Researcher: The binder covers a largely helical, hydrophobic surface on a YbaB/EbfC family DNA-binding protein from Streptosporangiales.

The target sequence is: MTDDFQAAMEGLAEEYNRQAGQLRDMYGKLSELTATAHSKDRMVTVTVGSRGQIREIEFDPRVYRKLSPSELSGSVMEQIGAATAEIAERTRELMAPFVPEGLPYEEIFGEGASLESFLPQPVEPSPEERG

The starting minibinder, 65 residues forming two helices, is: SMSKAEQLVEQLQKRLAEIQKAIDEDTAERAASDPGSPEGVQARIMIILLSMIHKSIARKLDGLL

Co-folded model of the target and the binder:
């Protein structure tokens, strides 16, 4: 009896540690995630981080000879848009394995998701009622 | 003196309380953030994942006690 209880508790602790470790690993990967976009002419490169922040804008040394100011500005905006779209996609891909199968991605990533359905809920009948 | 199993019960109960506190903090962050912002999306996903861990472990722990 005591040995069975100890084995069950050790198993549960291992299960907790596995799940908590997976969450910690996912958060670590998310915080390091970046996306980089390059213009076709290779004059402009933009890198964004996981929160959509611009981390780096880099120009080819020839950029001022190849592009007008208007063309350069447009190229920068285009690469920002492309990198932002890619970071959103990579974030979705990183987190998808942790979302339970059967939950719609729109409800999780949009306004339709109900957080109350994901909070700990009492069972029916509750074990607490029986205690 | 507490047995190893009793120590694990106490540790798991403490971790569950910490997870519930984190859920409450992320719930407040979601309410304060624009829904489509990276912070808002991140908060929603963290709430889901933390809640799943909490529910799974709490139910099994209760069944053992």
């Amino acid at each position: 009896m005591t040995d069975d209880f100890q084995a069950a508790m050790e198993g549960l602790a291992e299960e907790y540690n596995r799940q908590a470790g997976q969450l910690r690993d996912m958060y670590g990967k998310l915080s390091e995630l970046t996306a980089t976009a390059h213009s076709k002419d290779r004059m402009v490169t933009v890198t964004v981080g996981s929160r959509g922040q611009i981390r780096e804008i880099e120009f080819d040394p020839r950029v001022y000879r190849k592009l007008s100011p208007s063309e350069l500005s447009g190229s920068v905006m285009e690469q920002i848009g492309a990198a932002t779209a890619e970071i959103a996609e990579r974030t979705r891909e990183l987190m998808a394995p942790f979302v339970p199968e059967g939950l719609p991605y729109e409800e999780i990533f949009g306004e339709g998701a109900s957080l109350e359905s994901f909070l700990p809920q009492p069972v029916e009948p509750s074990p607490e009622e029986r205690g | 003196s507490m047995s190893k199993a009793e120590q694990l019960v106490e540790q798991l109960q403490k971790r569950l309380a910490e997870i519930q506190k984190a859920i409450d903090e992320d719930t407040a962050e979601r309410a304060a953030s624009d829904p489509g912002s990276p912070e808002g999306v991140q908060a929603r996903i963290m709430i889901i994942l933390l809640s799943m861990i909490h529910k799974s472990i709490a139910r099994k722990l209760d069944g053992l006690l």

How do they meet?

Modeller: Structures and outcomes here are computed rather than measured, with each effect on binding inferred from a predicted complex and how its interface rates. The binder's first helix lies against the target from F5 to Y16. Its second runs from the target's R51 loop, across M95, F98 and L23, and back to F5. Each candidate is compared with the baseline, the best design so far.

Researcher: What does K4R+S56T do, with one substitution in each helix?

Modeller: Predicted binding is essentially unchanged, so the start remains the baseline. Binder K4 only grazes target Q6, whereas R4 forms a salt bridge with target E10. T56, like the serine, hardly meets target E15 and Q19. The added charge pair brings no evident benefit.

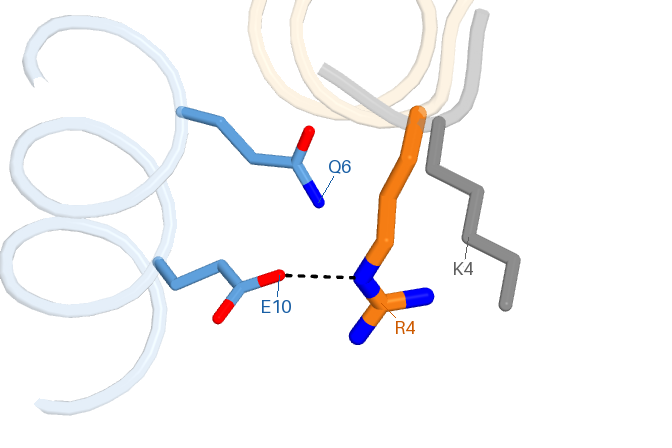
K4R is shown near target Q6 and E10, with the old side chain gray, the new one orange and target residues blue. In every panel, a dashed line is a polar contact in that particular model; the text goes by what most predictions agree on, which may be fewer bonds.

Researcher: And I45A, in the second helix?

Modeller: It ranks higher and becomes the baseline. Alanine keeps the isoleucine's contact with target M95 and adds F109. The binder shifts, bringing its V41 against target T91 and its L49 against M95. The smaller side chain may let the helix settle more snugly.

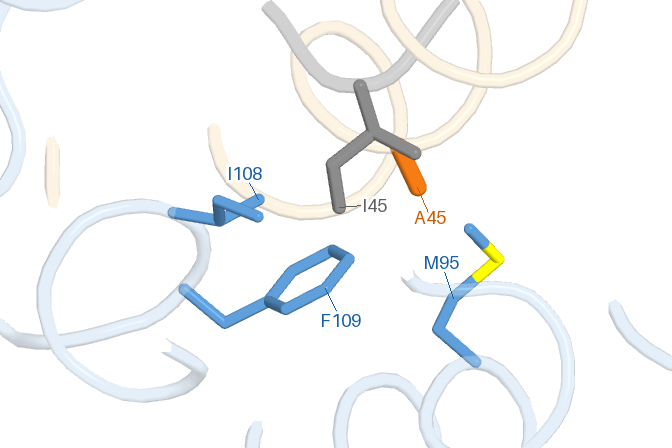
I45A is shown with target M95, I108 and F109.

Researcher: How does K4A+I57W fare?

Modeller: It scores far below the baseline. Binder K4, which now has a salt bridge to target E10, loses it as alanine. In the second helix, W57 keeps the isoleucine's contacts with target L12, E15 and Y16 and hydrogen-bonds to Q19. However, the binder moves, and its P38 loses target R51 and I87. The bulky ring may disturb distant packing, though neither substitution is isolated.

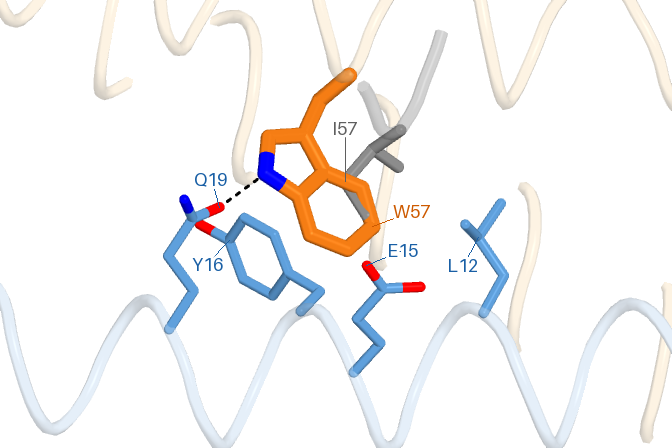
I57W appears beside target L12, E15, Y16 and Q19.

Researcher: What about L50F+M52F, midway along the second helix?

Modeller: Predicted binding is reduced. F50 rests on target L23 as the leucine does, while F52 trades the methionine's faint contacts with target Q19 and F98 for packing against P100. These contacts do not explain the decline.

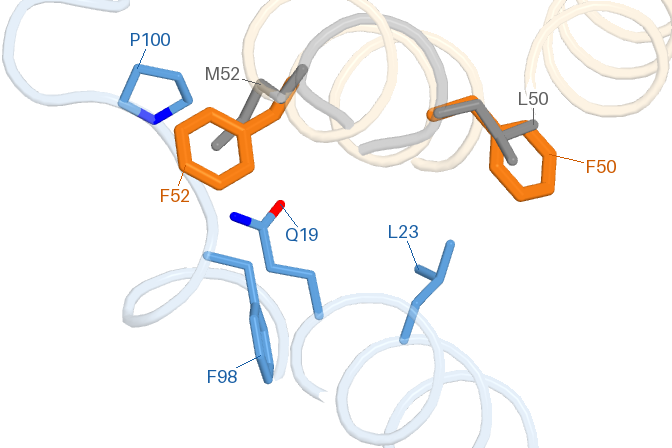
L50F+M52F is shown with target Q19, L23, F98 and P100.

Researcher: And E6G, early in the first helix?

Modeller: It ranks about level and is not kept. Binder E6 touches target M1, whereas glycine has no lasting partner, suggesting that this contact at the target's tip matters little.

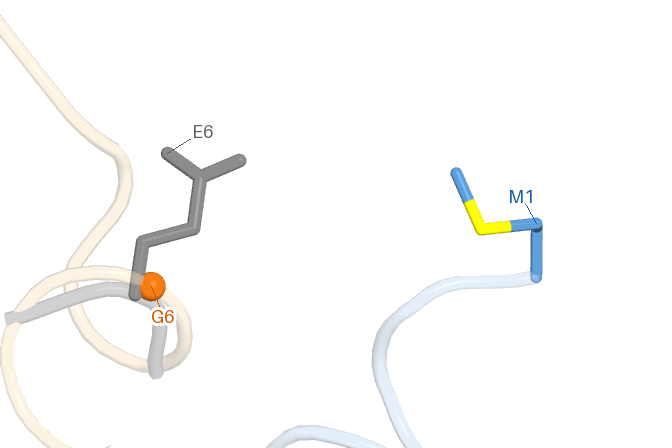
E6G is shown near target M1.

Researcher: What happens with R15V+I53S?

Modeller: That candidate is far less likely to bind, by the model. In the baseline, R15 on the first helix and I53 on the second both lean on target Y16, and I53 also meets Q19. The variant cannot be placed reliably, so its contacts are unknown. Shortening both side chains may leave the tyrosine poorly covered.

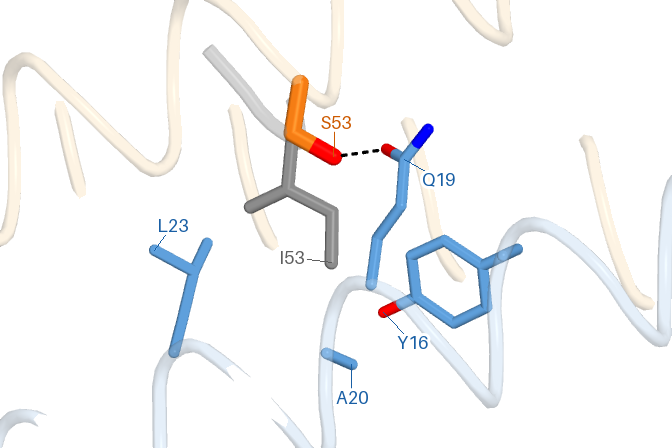
I53S is shown with target Y16, Q19, A20 and L23.

Researcher: And R15M+S56N?

Modeller: It ranks far lower. M15 retains the arginine's packing on target Y16 and adds a backbone hydrogen bond, but N56 loses the serine's hydrogen bond to target Q19. The binder shifts, giving up contacts from its A5 to target M9 and its P38 to target R51. Either substitution could be responsible.

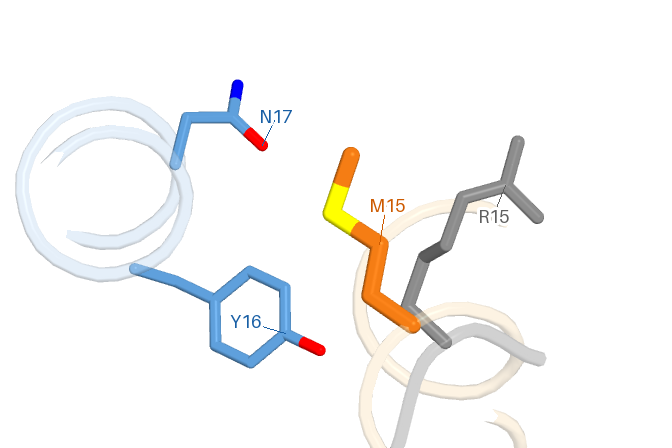
R15M appears beside target Y16 and N17.

Researcher: How about Q42N+M52V, both in the second helix?

Modeller: This is expected to be a weaker binder. Q42 only brushes target L30, S50, R51 and T91, and the shorter asparagine no longer reaches T91. V52 loses the methionine's slight contacts with target Q19 and F98. Reduced reach may matter, though such faint contacts explain little.

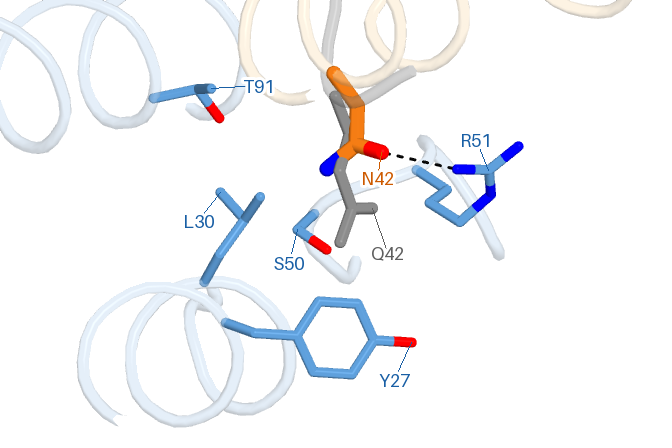
Q42N is shown among target Y27, L30, S50, R51 and T91.

Researcher: What does L49I+I57E do in that helix?

Modeller: It scores below the baseline. Binder L49 fits among target L23, M26, M95 and F98, while isoleucine, branching closer to the backbone, keeps only the last two. E57 replaces hydrophobic packing with a negative charge near target E15, and the binder shifts. Both changes plausibly cost useful packing.

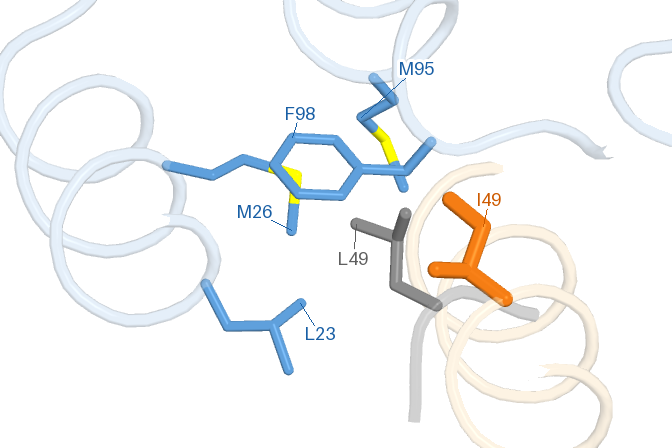
L49I is shown with target L23, M26, M95 and F98.

Researcher: And A45K?

Modeller: Predicted binding is reduced. Lysine keeps the alanine's contact with target M95 but loses F109, and binder P38 comes away from target G52, T84 and I87. A long, charged side chain probably suits this nonpolar patch poorly.

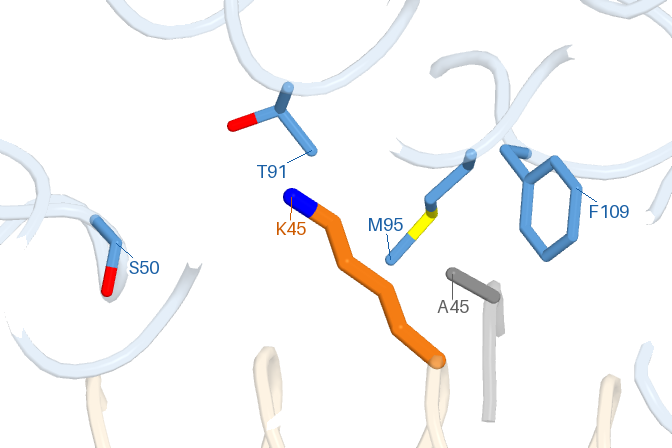
A45K appears with target S50, T91, M95 and F109.

Researcher: What about V41I+S56D, toward opposite ends of the second helix?

Modeller: It scores about the same, so the baseline stands. I41 contacts target A88 and T91 just as valine does. D56 preserves the hydrogen bond to target Q19 despite lying near the like-charged E15, while a shift takes binder I57 off E15. Both substitutions appear tolerated.

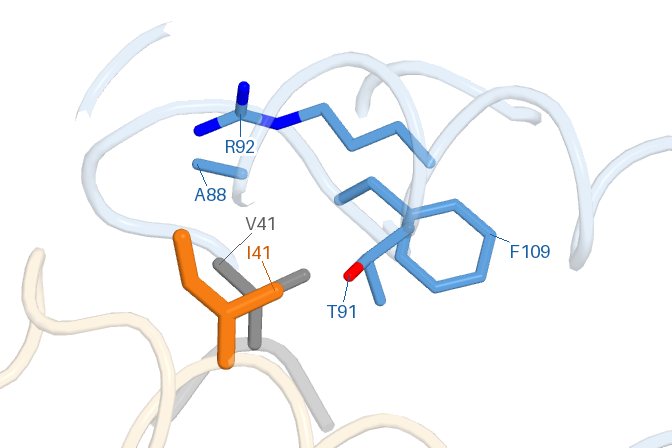
V41I is shown with target A88, T91, R92 and F109.

Researcher: And V41I+A45I?

Modeller: Predicted binding is roughly unchanged, and the pair is not kept. The binder repositions, with I41 moving from target A88 and T91 to R51, and I45 leaving target M95 and F109 to skim L30. Alanine's advantage at binder position 45 therefore seems to depend on its neighbours and on how the helix sits.

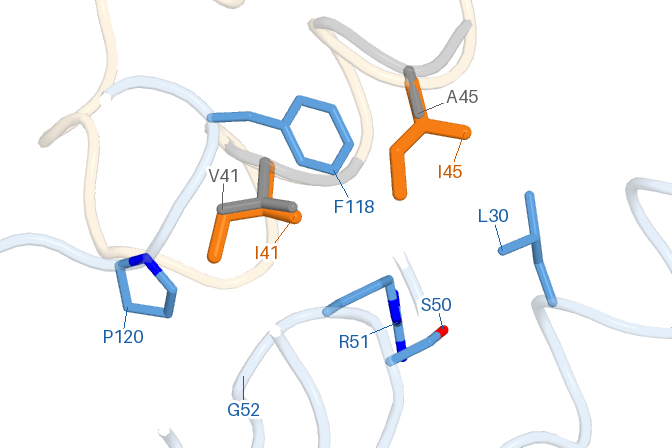
V41I+A45I is shown near target L30, S50, R51 and G52, with the old binder laid onto the new pose.

Researcher: How does R30M+K60I fare?

Modeller: It is expected to be a much weaker binder. In the baseline, R30 on the first helix meets target L115, and K60 on the second meets target L12. The variant has no dependable predicted arrangement, so contacts cannot explain the drop. Two positive charges disappear together, and neither can be singled out.

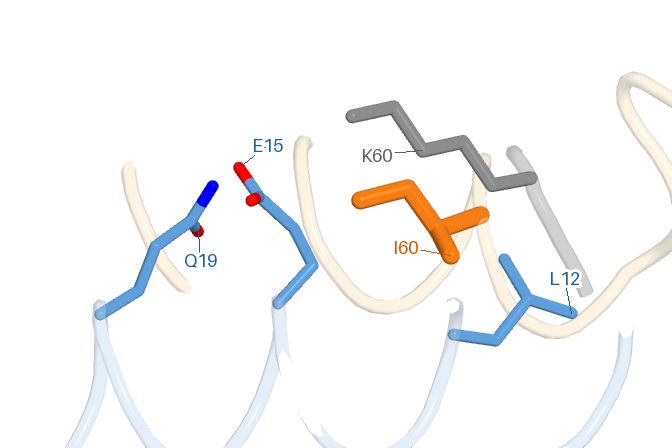
K60I is shown with target L12, E15 and Q19.

Researcher: What about A5Q+L64I, near the binder's two ends?

Modeller: It ranks lower. Q5 gains a hydrogen bond to target Q6 but loses the alanine's packing on M9. I64 extends the leucine's contact with target A8 to F5, M9 and L12, and the binder shifts. The cause is unclear, but extra contacts evidently need not make a better design.

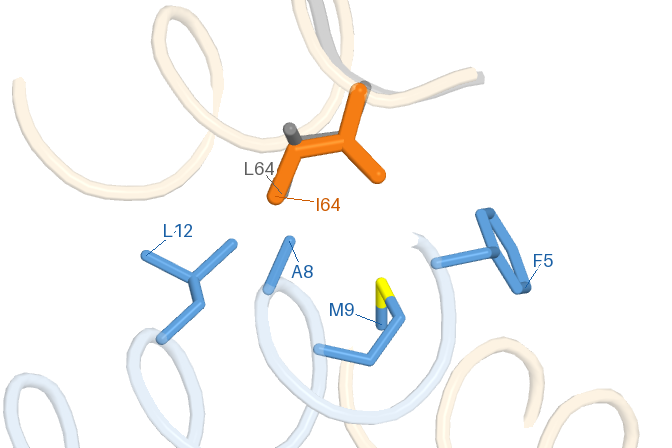
L64I appears beside target F5, A8, M9 and L12.

Researcher: And L50E+I53V, in the middle of the second helix?

Modeller: Predicted binding is improved, and both substitutions join the baseline. E50 still rests on target L23, presumably through its nonpolar stem, while V53 keeps target Q19 and releases Y16. The binder shifts so that its I23 meets target P120 and its R44 and I47 meet target L115. Engaging these loop residues may supply the gain, which belongs to the pair.

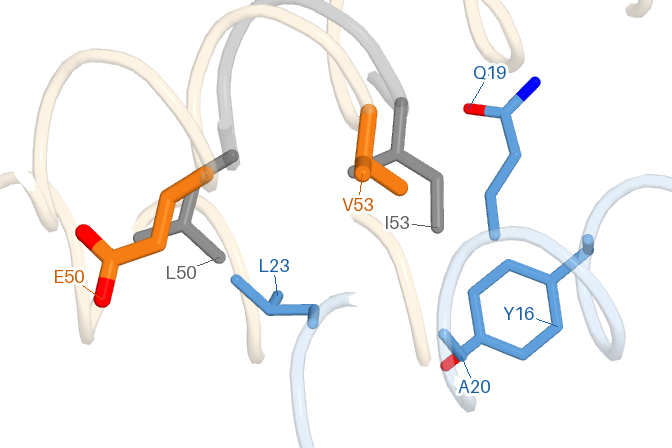
L50E+I53V is shown with target Y16, Q19, A20 and L23.

Researcher: What does E39N+Q42F do, near the start of that helix?

Modeller: It scores above the baseline and replaces it. Where E39 simply lies against target R51, N39 also hydrogen-bonds to it, including backbone to backbone. F42 turns the glutamine's glancing contacts into packing against target Y27, L30, S31, S50 and R51. The ring probably fills an underused hollow while the asparagine secures the loop, though their contributions cannot be separated.

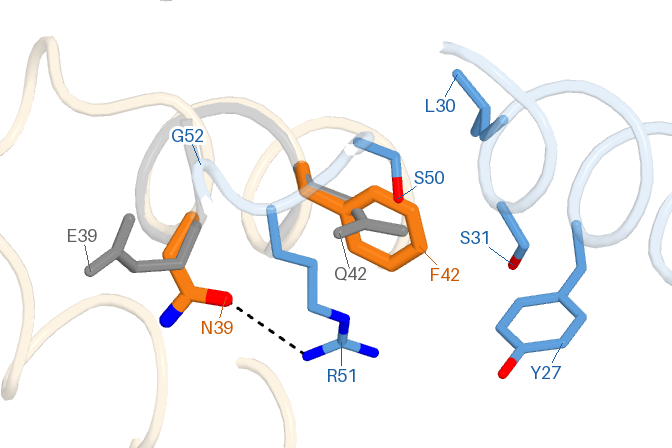
E39N+Q42F is shown among target Y27, L30, S31, S50, R51 and G52.

Researcher: And Q20F, in the first helix?

Modeller: By the model, it is much less likely to bind. Binder Q20 scarcely reaches target P120, whereas F20 presses against target A20 and L23. Other contacts form too, but binder K4 loses its salt bridge to target E10, and binder A5 and V9 lose target Q6 and M9, respectively. Accommodating the ring may loosen that end of the helix.

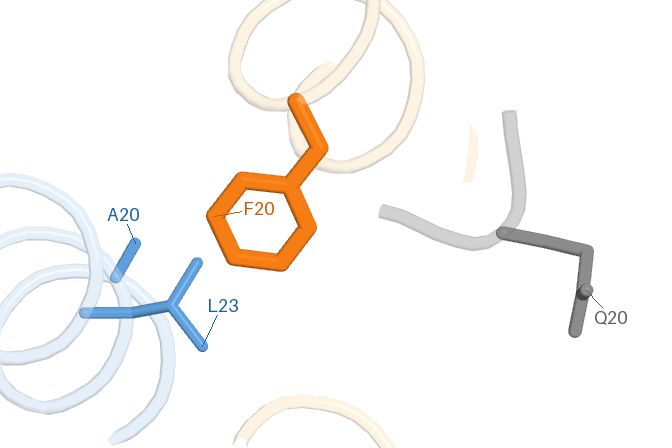
Q20F is shown near target A20 and L23, with the old binder laid onto the new pose.

Researcher: Which design is best overall?

Modeller: The one carrying E39N+Q42F+I45A+L50E+I53V. It ranks far higher than the start, and its interface is confidently predicted.

Its sequence is: SMSKAEQLVEQLQKRLAEIQKAIDEDTAERAASDPGSPNGVFARAMIILESMVHKSIARKLDGLL

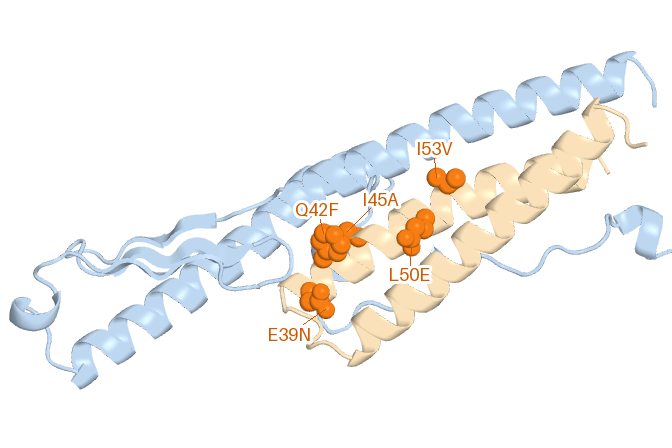
The whole final complex shows the target in pale blue and the binder in pale orange, with side chains that differ from the start as orange spheres.

Researcher: What does this target want from a binder?

Modeller: The predictions favor a largely hydrophobic face on the second helix, with polar anchors. At the target's R51 loop, they favor binder P38, a hydrogen-bonding N39 and an aromatic F42. Against target M95, they favor a small A45, with L49 spanning the adjoining nonpolar patch. Binder E50 and V53 do well together beside target L23. Farther along, binder I57 and L61, with A5, L8, L12 and R15 from the first helix, cover the target from F5 to Y16.

Binder positions 6, 41 and 56 tolerate some variation. The predictions disfavor lysine at 45 and phenylalanine at 20. Paired substitutions argue, less directly, against tryptophan or glutamate at 57, serine at 53, and replacing R15, R30, L49, M52 or K60. Throughout, they favor side chains that let the whole binder sit well, since a new local contact can come at the cost of packing far away.